# Side-chain substitutions in a minibinder against an Aha1-like domain

The surface covered by this binder consisted of a long loop, a neighbouring shorter loop and a helical stretch carrying both aromatic and acidic side chains. It belongs to an Activator of Hsp90 ATPase homologue 1/2-like C-terminal domain-containing protein from Chloroflexota. No affinity was measured, and every structure and outcome described here is a computational prediction.

Target sequence: MTQQRAEQTIAPVKKVVTVGQSVEDAFRIFTDQIGSWWPLDSHSMGGENAVSCGMDGAVGGHVFEELADGTRLNWGEVLTWDPPNRLAFTWQLNRTPEEAQIIEVTFAATESGTRVELTHSGWERLGAQAAEVRAGYDSGWEFVFVERYGGRVTEEA

Starting binder, 82 residues: MSERERNRKYYERKLRRYVRELKELKYLIKTSEDEEERREWIEEFKRLFRKFKSMMFFFKNQFGSGEEFIKLIKKLIRELLR

The binder's first helix lay along the target loop around Asp41 to Glu48. Its second helix reached the same loop, target Leu93 and Arg95, and the helical stretch from Glu132 to Glu147. Each variant was compared with the template, meaning the best design up to that point. All substitutions were in the binder.

## Ser54→Trp/Lys60→Ala/Gln62→Ile

This variant was predicted to impair binding. In the template, Ser54 hydrogen-bonded to target His43, Lys60 formed a salt bridge with target Glu132, and Gln62 hydrogen-bonded to the backbone of target Met45. The variant could not be placed reliably. Crowding by tryptophan and the loss of polar groups were both plausible causes.

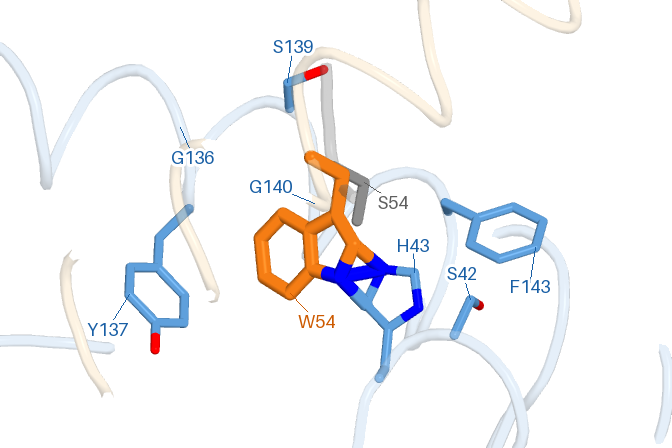
Ser54→Trp near target His43 and Phe143, with the old side chain in gray, the new one in orange and target residues in blue. Dashes in these pictures mark polar contacts in a single prediction; the description keeps to bonds found in a majority of the models.

## Tyr11→Glu/Arg50→Ile

The predicted effect of this pair was negative. Tyr11 had rested against target Ser42 and Gly47 and hydrogen-bonded to Ser44, while Arg50 had paired with target Glu147. No trustworthy binding geometry emerged. Both substitutions made the binder more negative opposite an acidic surface, which may have compounded the loss of the ring.

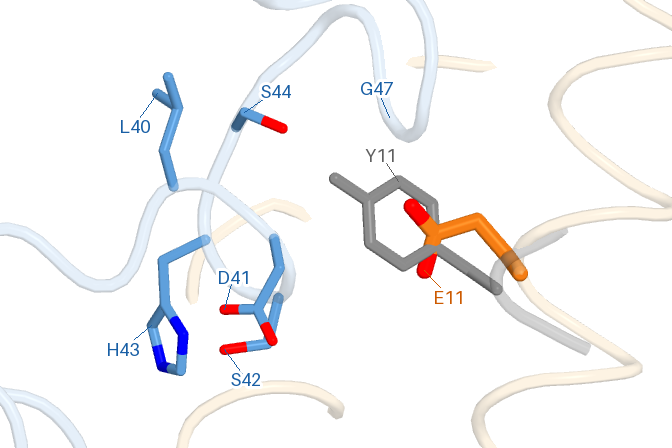
Tyr11→Glu beside target Asp41, Ser42, Ser44 and Gly47.

## Glu3→Ser/Phe57→Asn

These substitutions were expected to leave affinity about the same, and neither was kept. Glu3 had only grazed the target, and serine made no lasting contact. Phe57 had covered target Val133, Gly136 and Tyr137, whereas asparagine reached only Gly136. The ring's wider coverage seemed dispensable in this template.

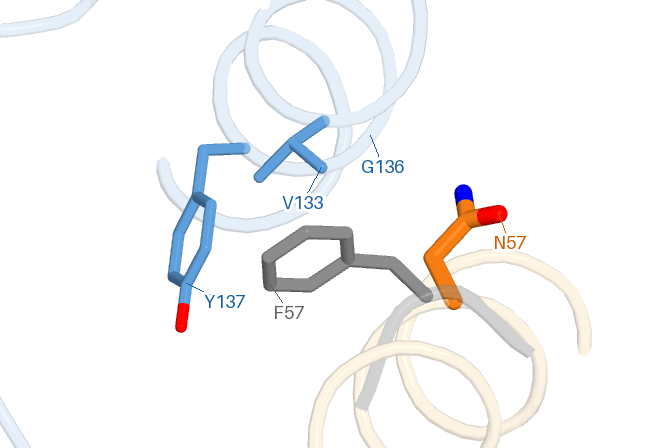
Phe57→Asn opposite target Val133, Gly136 and Tyr137.

## Lys26→Leu/Lys51→His/Asn61→Asp

This combination was predicted to improve binding and became the template. His51 kept the lysine's contact with target Phe143 and added a hydrogen bond to Ser42. Asp61 turned a hydrogen bond with target Arg95 into a salt bridge, and also packed against and hydrogen-bonded to Tyr137. Position 26 stayed off the interface.

Elsewhere, Arg50 lost contact with target Glu142, and Phe58 with target Leu93. A carboxylate suits a site between an arginine and a tyrosine hydroxyl, but the gain could not be assigned to one substitution.

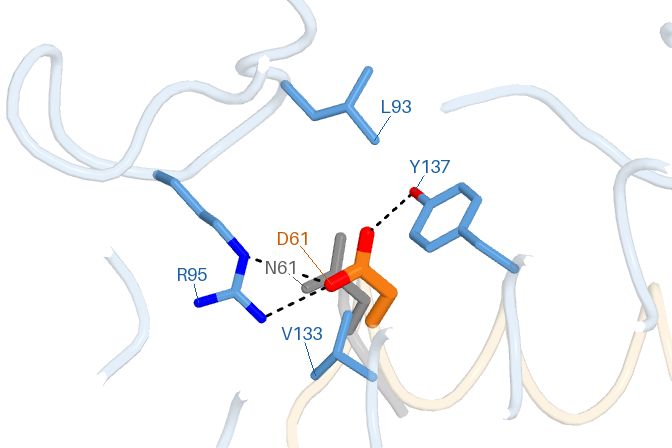
Asn61→Asp near target Arg95 and Tyr137.

## Asn7→Phe/Lys53→Leu/Phe58→Ile

Together these were expected to reduce affinity sharply. Asn7 had hydrogen-bonded to the backbone of target Met45, Phe58 had lain against target His43 and Ser44, and Lys53 had only brushed target Ser139. The variant's position on the target was uncertain. Phenylalanine cannot replace an amide's hydrogen bond, nor isoleucine a flat ring, so either loss could have contributed.

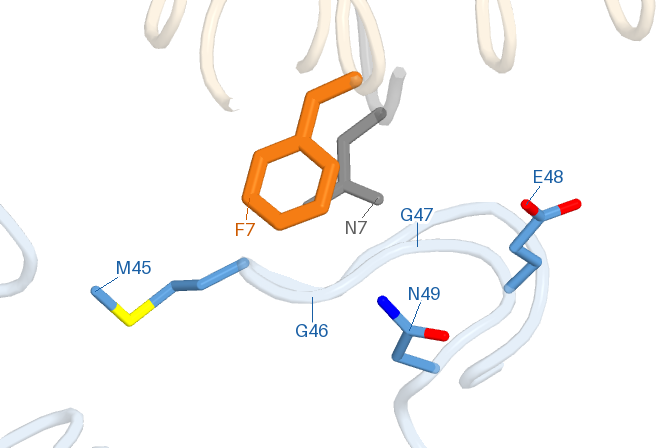
Asn7→Phe along the target loop from Met45 to Asn49.

## Asn7→Leu/Ser54→Ala/Lys60→Glu

Here the predicted effect was negative. Leu7 still touched target Gly46 but lost the backbone bond to Met45, and Ala54 gave up the bond to target His43. Glu60 put a like charge beside target Glu132, replacing a salt bridge.

His51 switched its hydrogen bond from target Ser42 to Glu147, and binder Arg6 paired with target Glu48. These new contacts apparently did not offset the lost bonds and the repulsion.

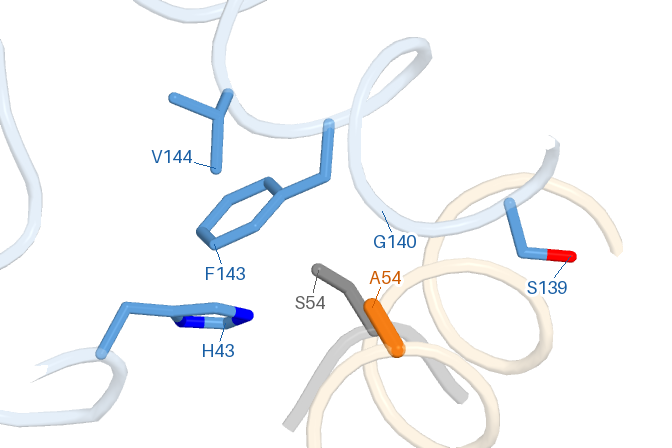
Ser54→Ala near target His43, Gly140 and Phe143.

## Met55→Ala

This substitution was predicted to boost binding substantially and was carried forward. Methionine had pressed against target Ser42, while alanine hardly reached Ser42 or His43. On the first helix, Tyr11 gained hydrogen bonds to the backbone of target Met45 and Gly47, and Asn7 gained contact with Gly47. Binder Glu3 and Arg13 lost their links to target Asn49 and Glu48, respectively.

The methionine had probably acted as a wedge, and removing its bulk let the loop settle against the binder.

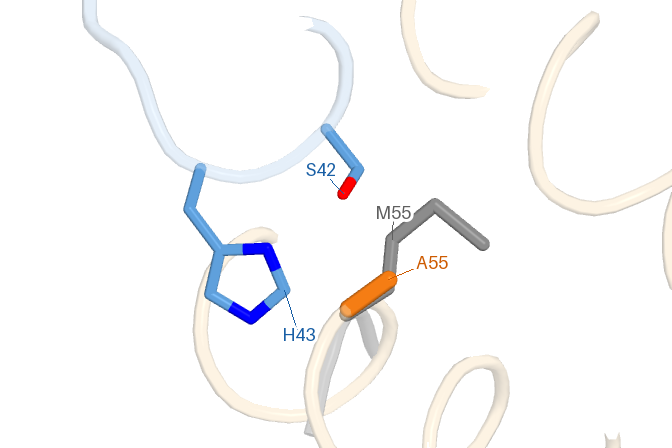
Met55→Ala beside target Ser42 and His43.

## Arg47→Phe

This substitution was expected to reduce affinity greatly. Arg47 had been at the fringe of target Glu147, and phenylalanine packed against that glutamate. Binder Arg13 regained target Glu48, but Asn7 lost target Gly47 and Tyr11 lost its bond to target Met45. A nonpolar ring is a poor partner for a carboxylate, although the local contacts alone did not explain so large a drop.

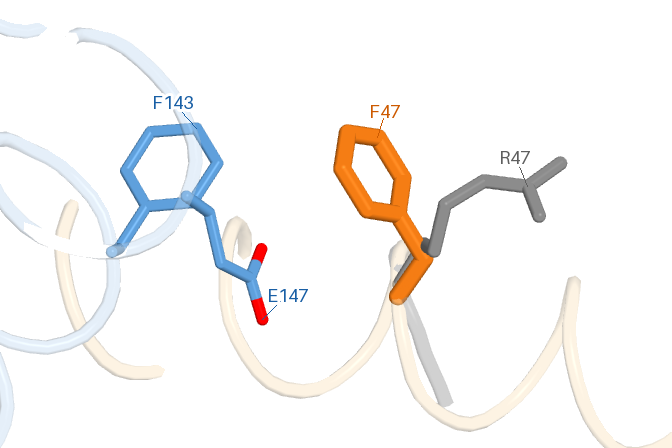
Arg47→Phe near target Phe143 and Glu147.

## Phe58→Asn

The predicted effect was strongly negative. In this template, Phe58 sat against target His43, Ser44 and Leu93, spanning both loops. With asparagine, no dependable arrangement of the complex was found. A small polar amide probably could not fill the space between the loops.

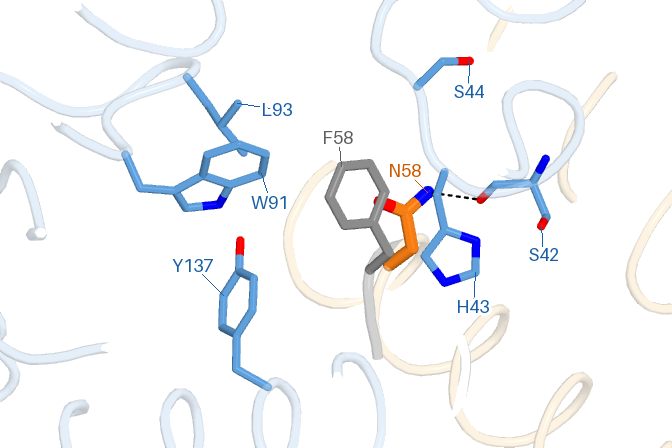
Phe58→Asn among target His43, Ser44, Trp91 and Leu93.

## Phe58→Val

Valine was predicted to impair binding severely. The binder again lacked a well-defined placement once the ring against target His43, Ser44 and Leu93 was gone. Since valine is nonpolar, hydrophobicity alone seemed insufficient, and the site probably needed phenylalanine's reach and flat shape.

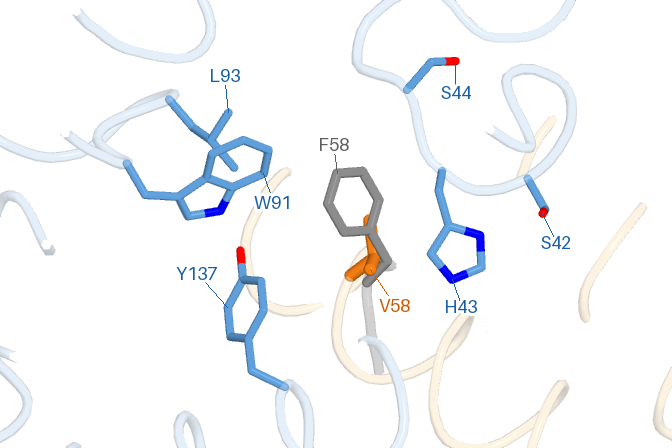
Phe58→Val among target His43, Ser44, Trp91 and Leu93.

## Lys14→Asn

This substitution was predicted to diminish binding markedly. Lysine had packed against target Asp41 and formed a salt bridge with it, whereas asparagine bonded only to its backbone. Binder Arg17 took over the salt bridge and Arg13 paired with target Glu48, but Asn7, Tyr11 and Asp61 all lost contacts. The long, charged side chain may have helped seat the whole binder.

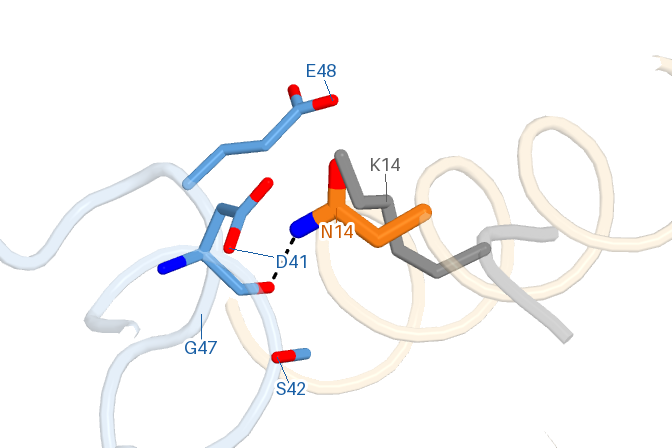
Lys14→Asn beside target Asp41 and Ser42.

## Lys14→His/Arg50→Val

This pair was expected to reduce affinity considerably. His14 hydrogen-bonded to the backbone of target Asp41 without replacing the salt bridge. Val50 lost the pairing with target Glu147 and scarcely reached Phe143. Removing positive charge opposite both acidic sites was the likely cost, though each site's share was unknown.

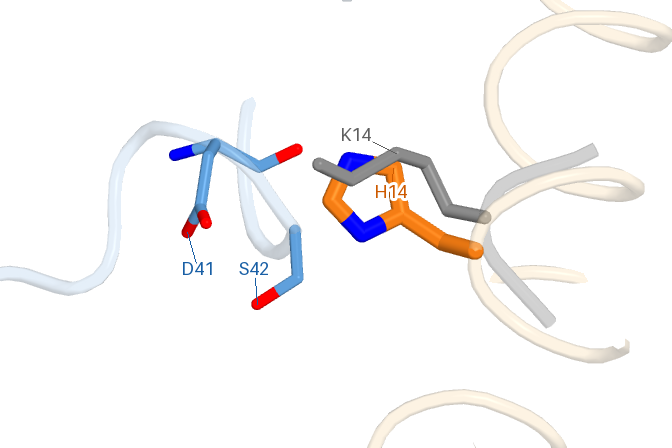
Lys14→His beside target Asp41 and Ser42.

## Tyr11→His/Lys14→Leu

These substitutions were predicted to impair binding. His11 kept contact with target Ser42 but none of the tyrosine's hydrogen bonds to Ser44, Met45 and Gly47. Leu14 rested on target Ser42 instead of pairing with Asp41. Asn7, Phe58 and Asp61 also lost packing, despite a new salt bridge from Arg13 to target Glu48, suggesting a looser fit overall.

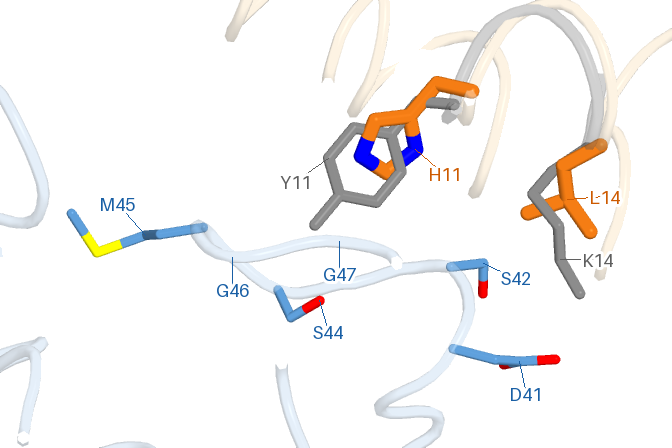
Tyr11→His/Lys14→Leu along target Asp41, Ser42, Ser44 and Gly47.

## Tyr10→Ser/Arg50→Val/Gln62→Ala

The predicted effect was large and negative. Tyr10 had covered target Gly47 and Glu48 and bonded to the backbone of Asp41. Arg50 had paired with target Glu147, and Gln62 had engaged target Ser44 and Met45. The variant yielded no credible bound model, perhaps because side chains were shortened at widely separated anchor points.

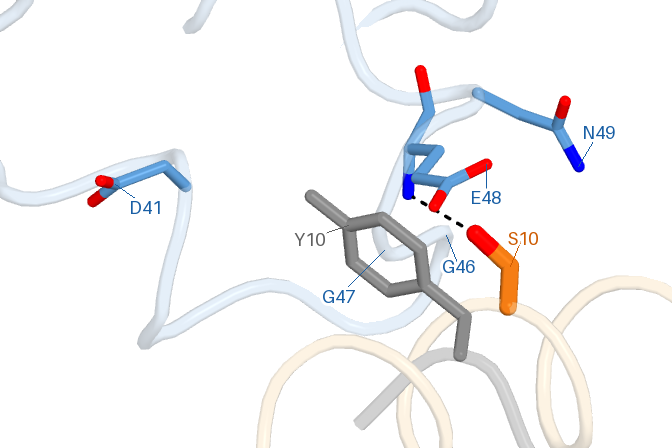
Tyr10→Ser near target Asp41, Gly47 and Glu48.

## Glu40→Arg/Lys60→Arg

This pair was expected to enhance affinity and became the template. Arg60 preserved the salt bridge to target Glu132, position 40 remained out of contact, and Tyr10 lost its backbone bond to target Asp41. The contacts did not account for the gain. A more positive binder facing an acidic surface, or better guanidinium pairing, might have contributed.

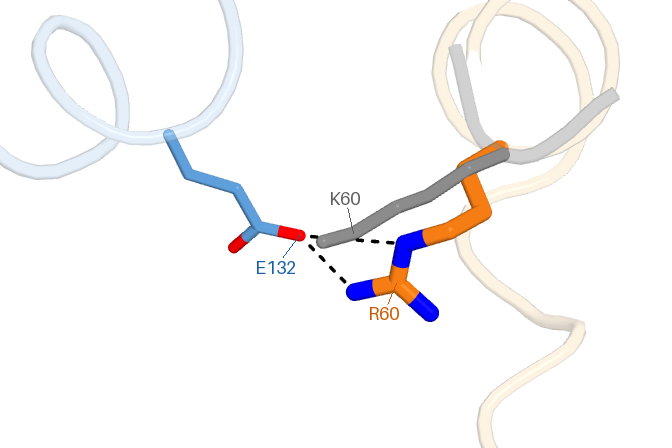
Lys60→Arg opposite target Glu132.

## Glu3→Gln/Phe57→Ser/Gln62→Asn

This combination was predicted to diminish binding greatly. Position 3 still only skimmed target Asn49, and Ser57 kept target Gly136 but lost Ser139. Asn62 left target Ser44 and Met45 to hydrogen-bond with Asn94. Elsewhere, Asn7 lost contact with target Gly47, and His51 and Ser54 lost their bonds to target Ser42 and Gly140, respectively. The second helix may have shifted.

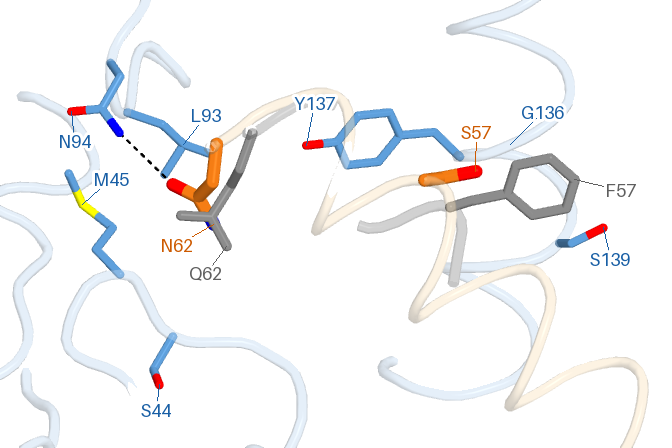
Gln62→Asn and Phe57→Ser with target Ser44, Met45, Asn94, Gly136 and Ser139.

## Gln62→Asn/Ser65→Gly/Ile73→Leu

The predicted effect was roughly neutral, and the template was retained. Asn62 again exchanged target Ser44 and Met45 for Asn94, this time also packing against Leu93. Positions 65 and 73 lay off the interface, and Phe57 lost contact with target Ser139.

Asn62 was therefore unlikely to explain the previous variant's drop alone. Suspicion fell on Ser57 or on the combination, although asparagine at 57 had been tolerated in the starting design.

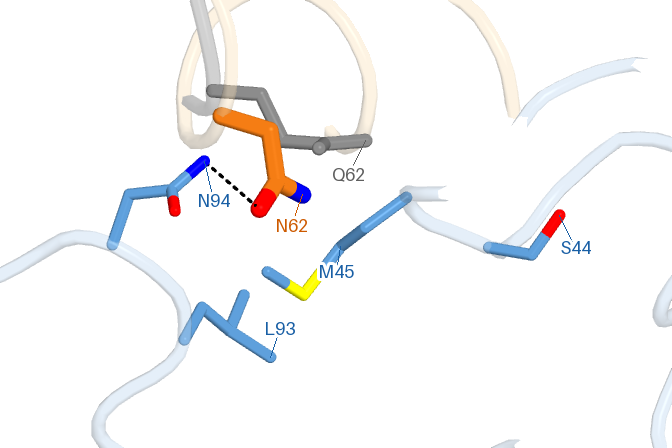
Gln62→Asn among target Ser44, Met45, Leu93 and Asn94.

## Tyr11→His/Leu76→Ile

This variant was expected to reduce affinity. Tyr11 had hydrogen-bonded along the target backbone from Ser44 to Gly47, while histidine kept only the Ser44 backbone bond and contact with Ser42. Tyr10, Arg13 and Gln62 gained polar contacts, and Asn7 lost target Gly47. Position 76 did not touch the target, so histidine's shorter reach was the likelier cause, though an effect on the binder's fold was not excluded.

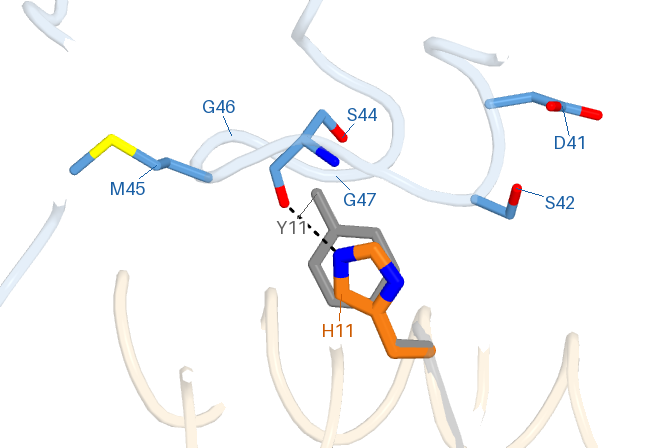
Tyr11→His along the target loop from Ser44 to Gly47.

## The resulting design

The best design carried Lys26→Leu/Glu40→Arg/Lys51→His/Met55→Ala/Lys60→Arg/Asn61→Asp. It was predicted to bind far better than the starting design, and its interface was modelled with confidence.

Final sequence: MSERERNRKYYERKLRRYVRELKELLYLIKTSEDEEERRRWIEEFKRLFRHFKSAMFFFRDQFGSGEEFIKLIKKLIRELLR

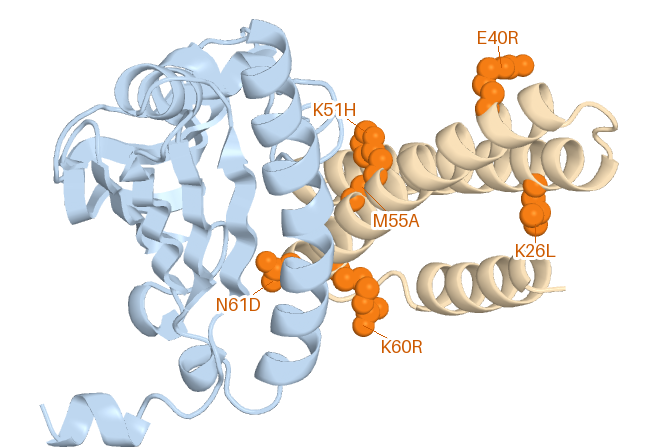
The final complex, with the target in pale blue, the binder in pale orange and side chains that differ from the start as orange spheres.

## What this target wants from a binder

The predictions favored a close fit to the target loop from Asp41 to Glu48. Binder Tyr11 and Asn7 supplied hydrogen bonds to its backbone, with Tyr10 packed alongside. The clearest evidence came from single substitutions, which favored a small alanine at 55, phenylalanine at 58 between the loops, lysine at 14 and arginine at 47. Lys14 packed against target Asp41 in the final model, though without its earlier salt bridge.

Combined substitutions gave less direct support for matching charges around the edge, with binder Arg50 opposite target Glu147, Arg60 opposite Glu132, and Asp61 opposite Arg95 and Tyr137. They were also consistent with a small hydroxyl at binder position 54 for target His43 and a histidine at 51 for target Ser42. Position 62 appeared to accept either amide, while the evidence at 57 was mixed.

The predictions argued against methionine's bulk at 55, smaller side chains at 11 or 58, and an acid facing target Glu132. They also disfavored removing the positive charges at 14, 47 or 50, even when the replacement made a new contact.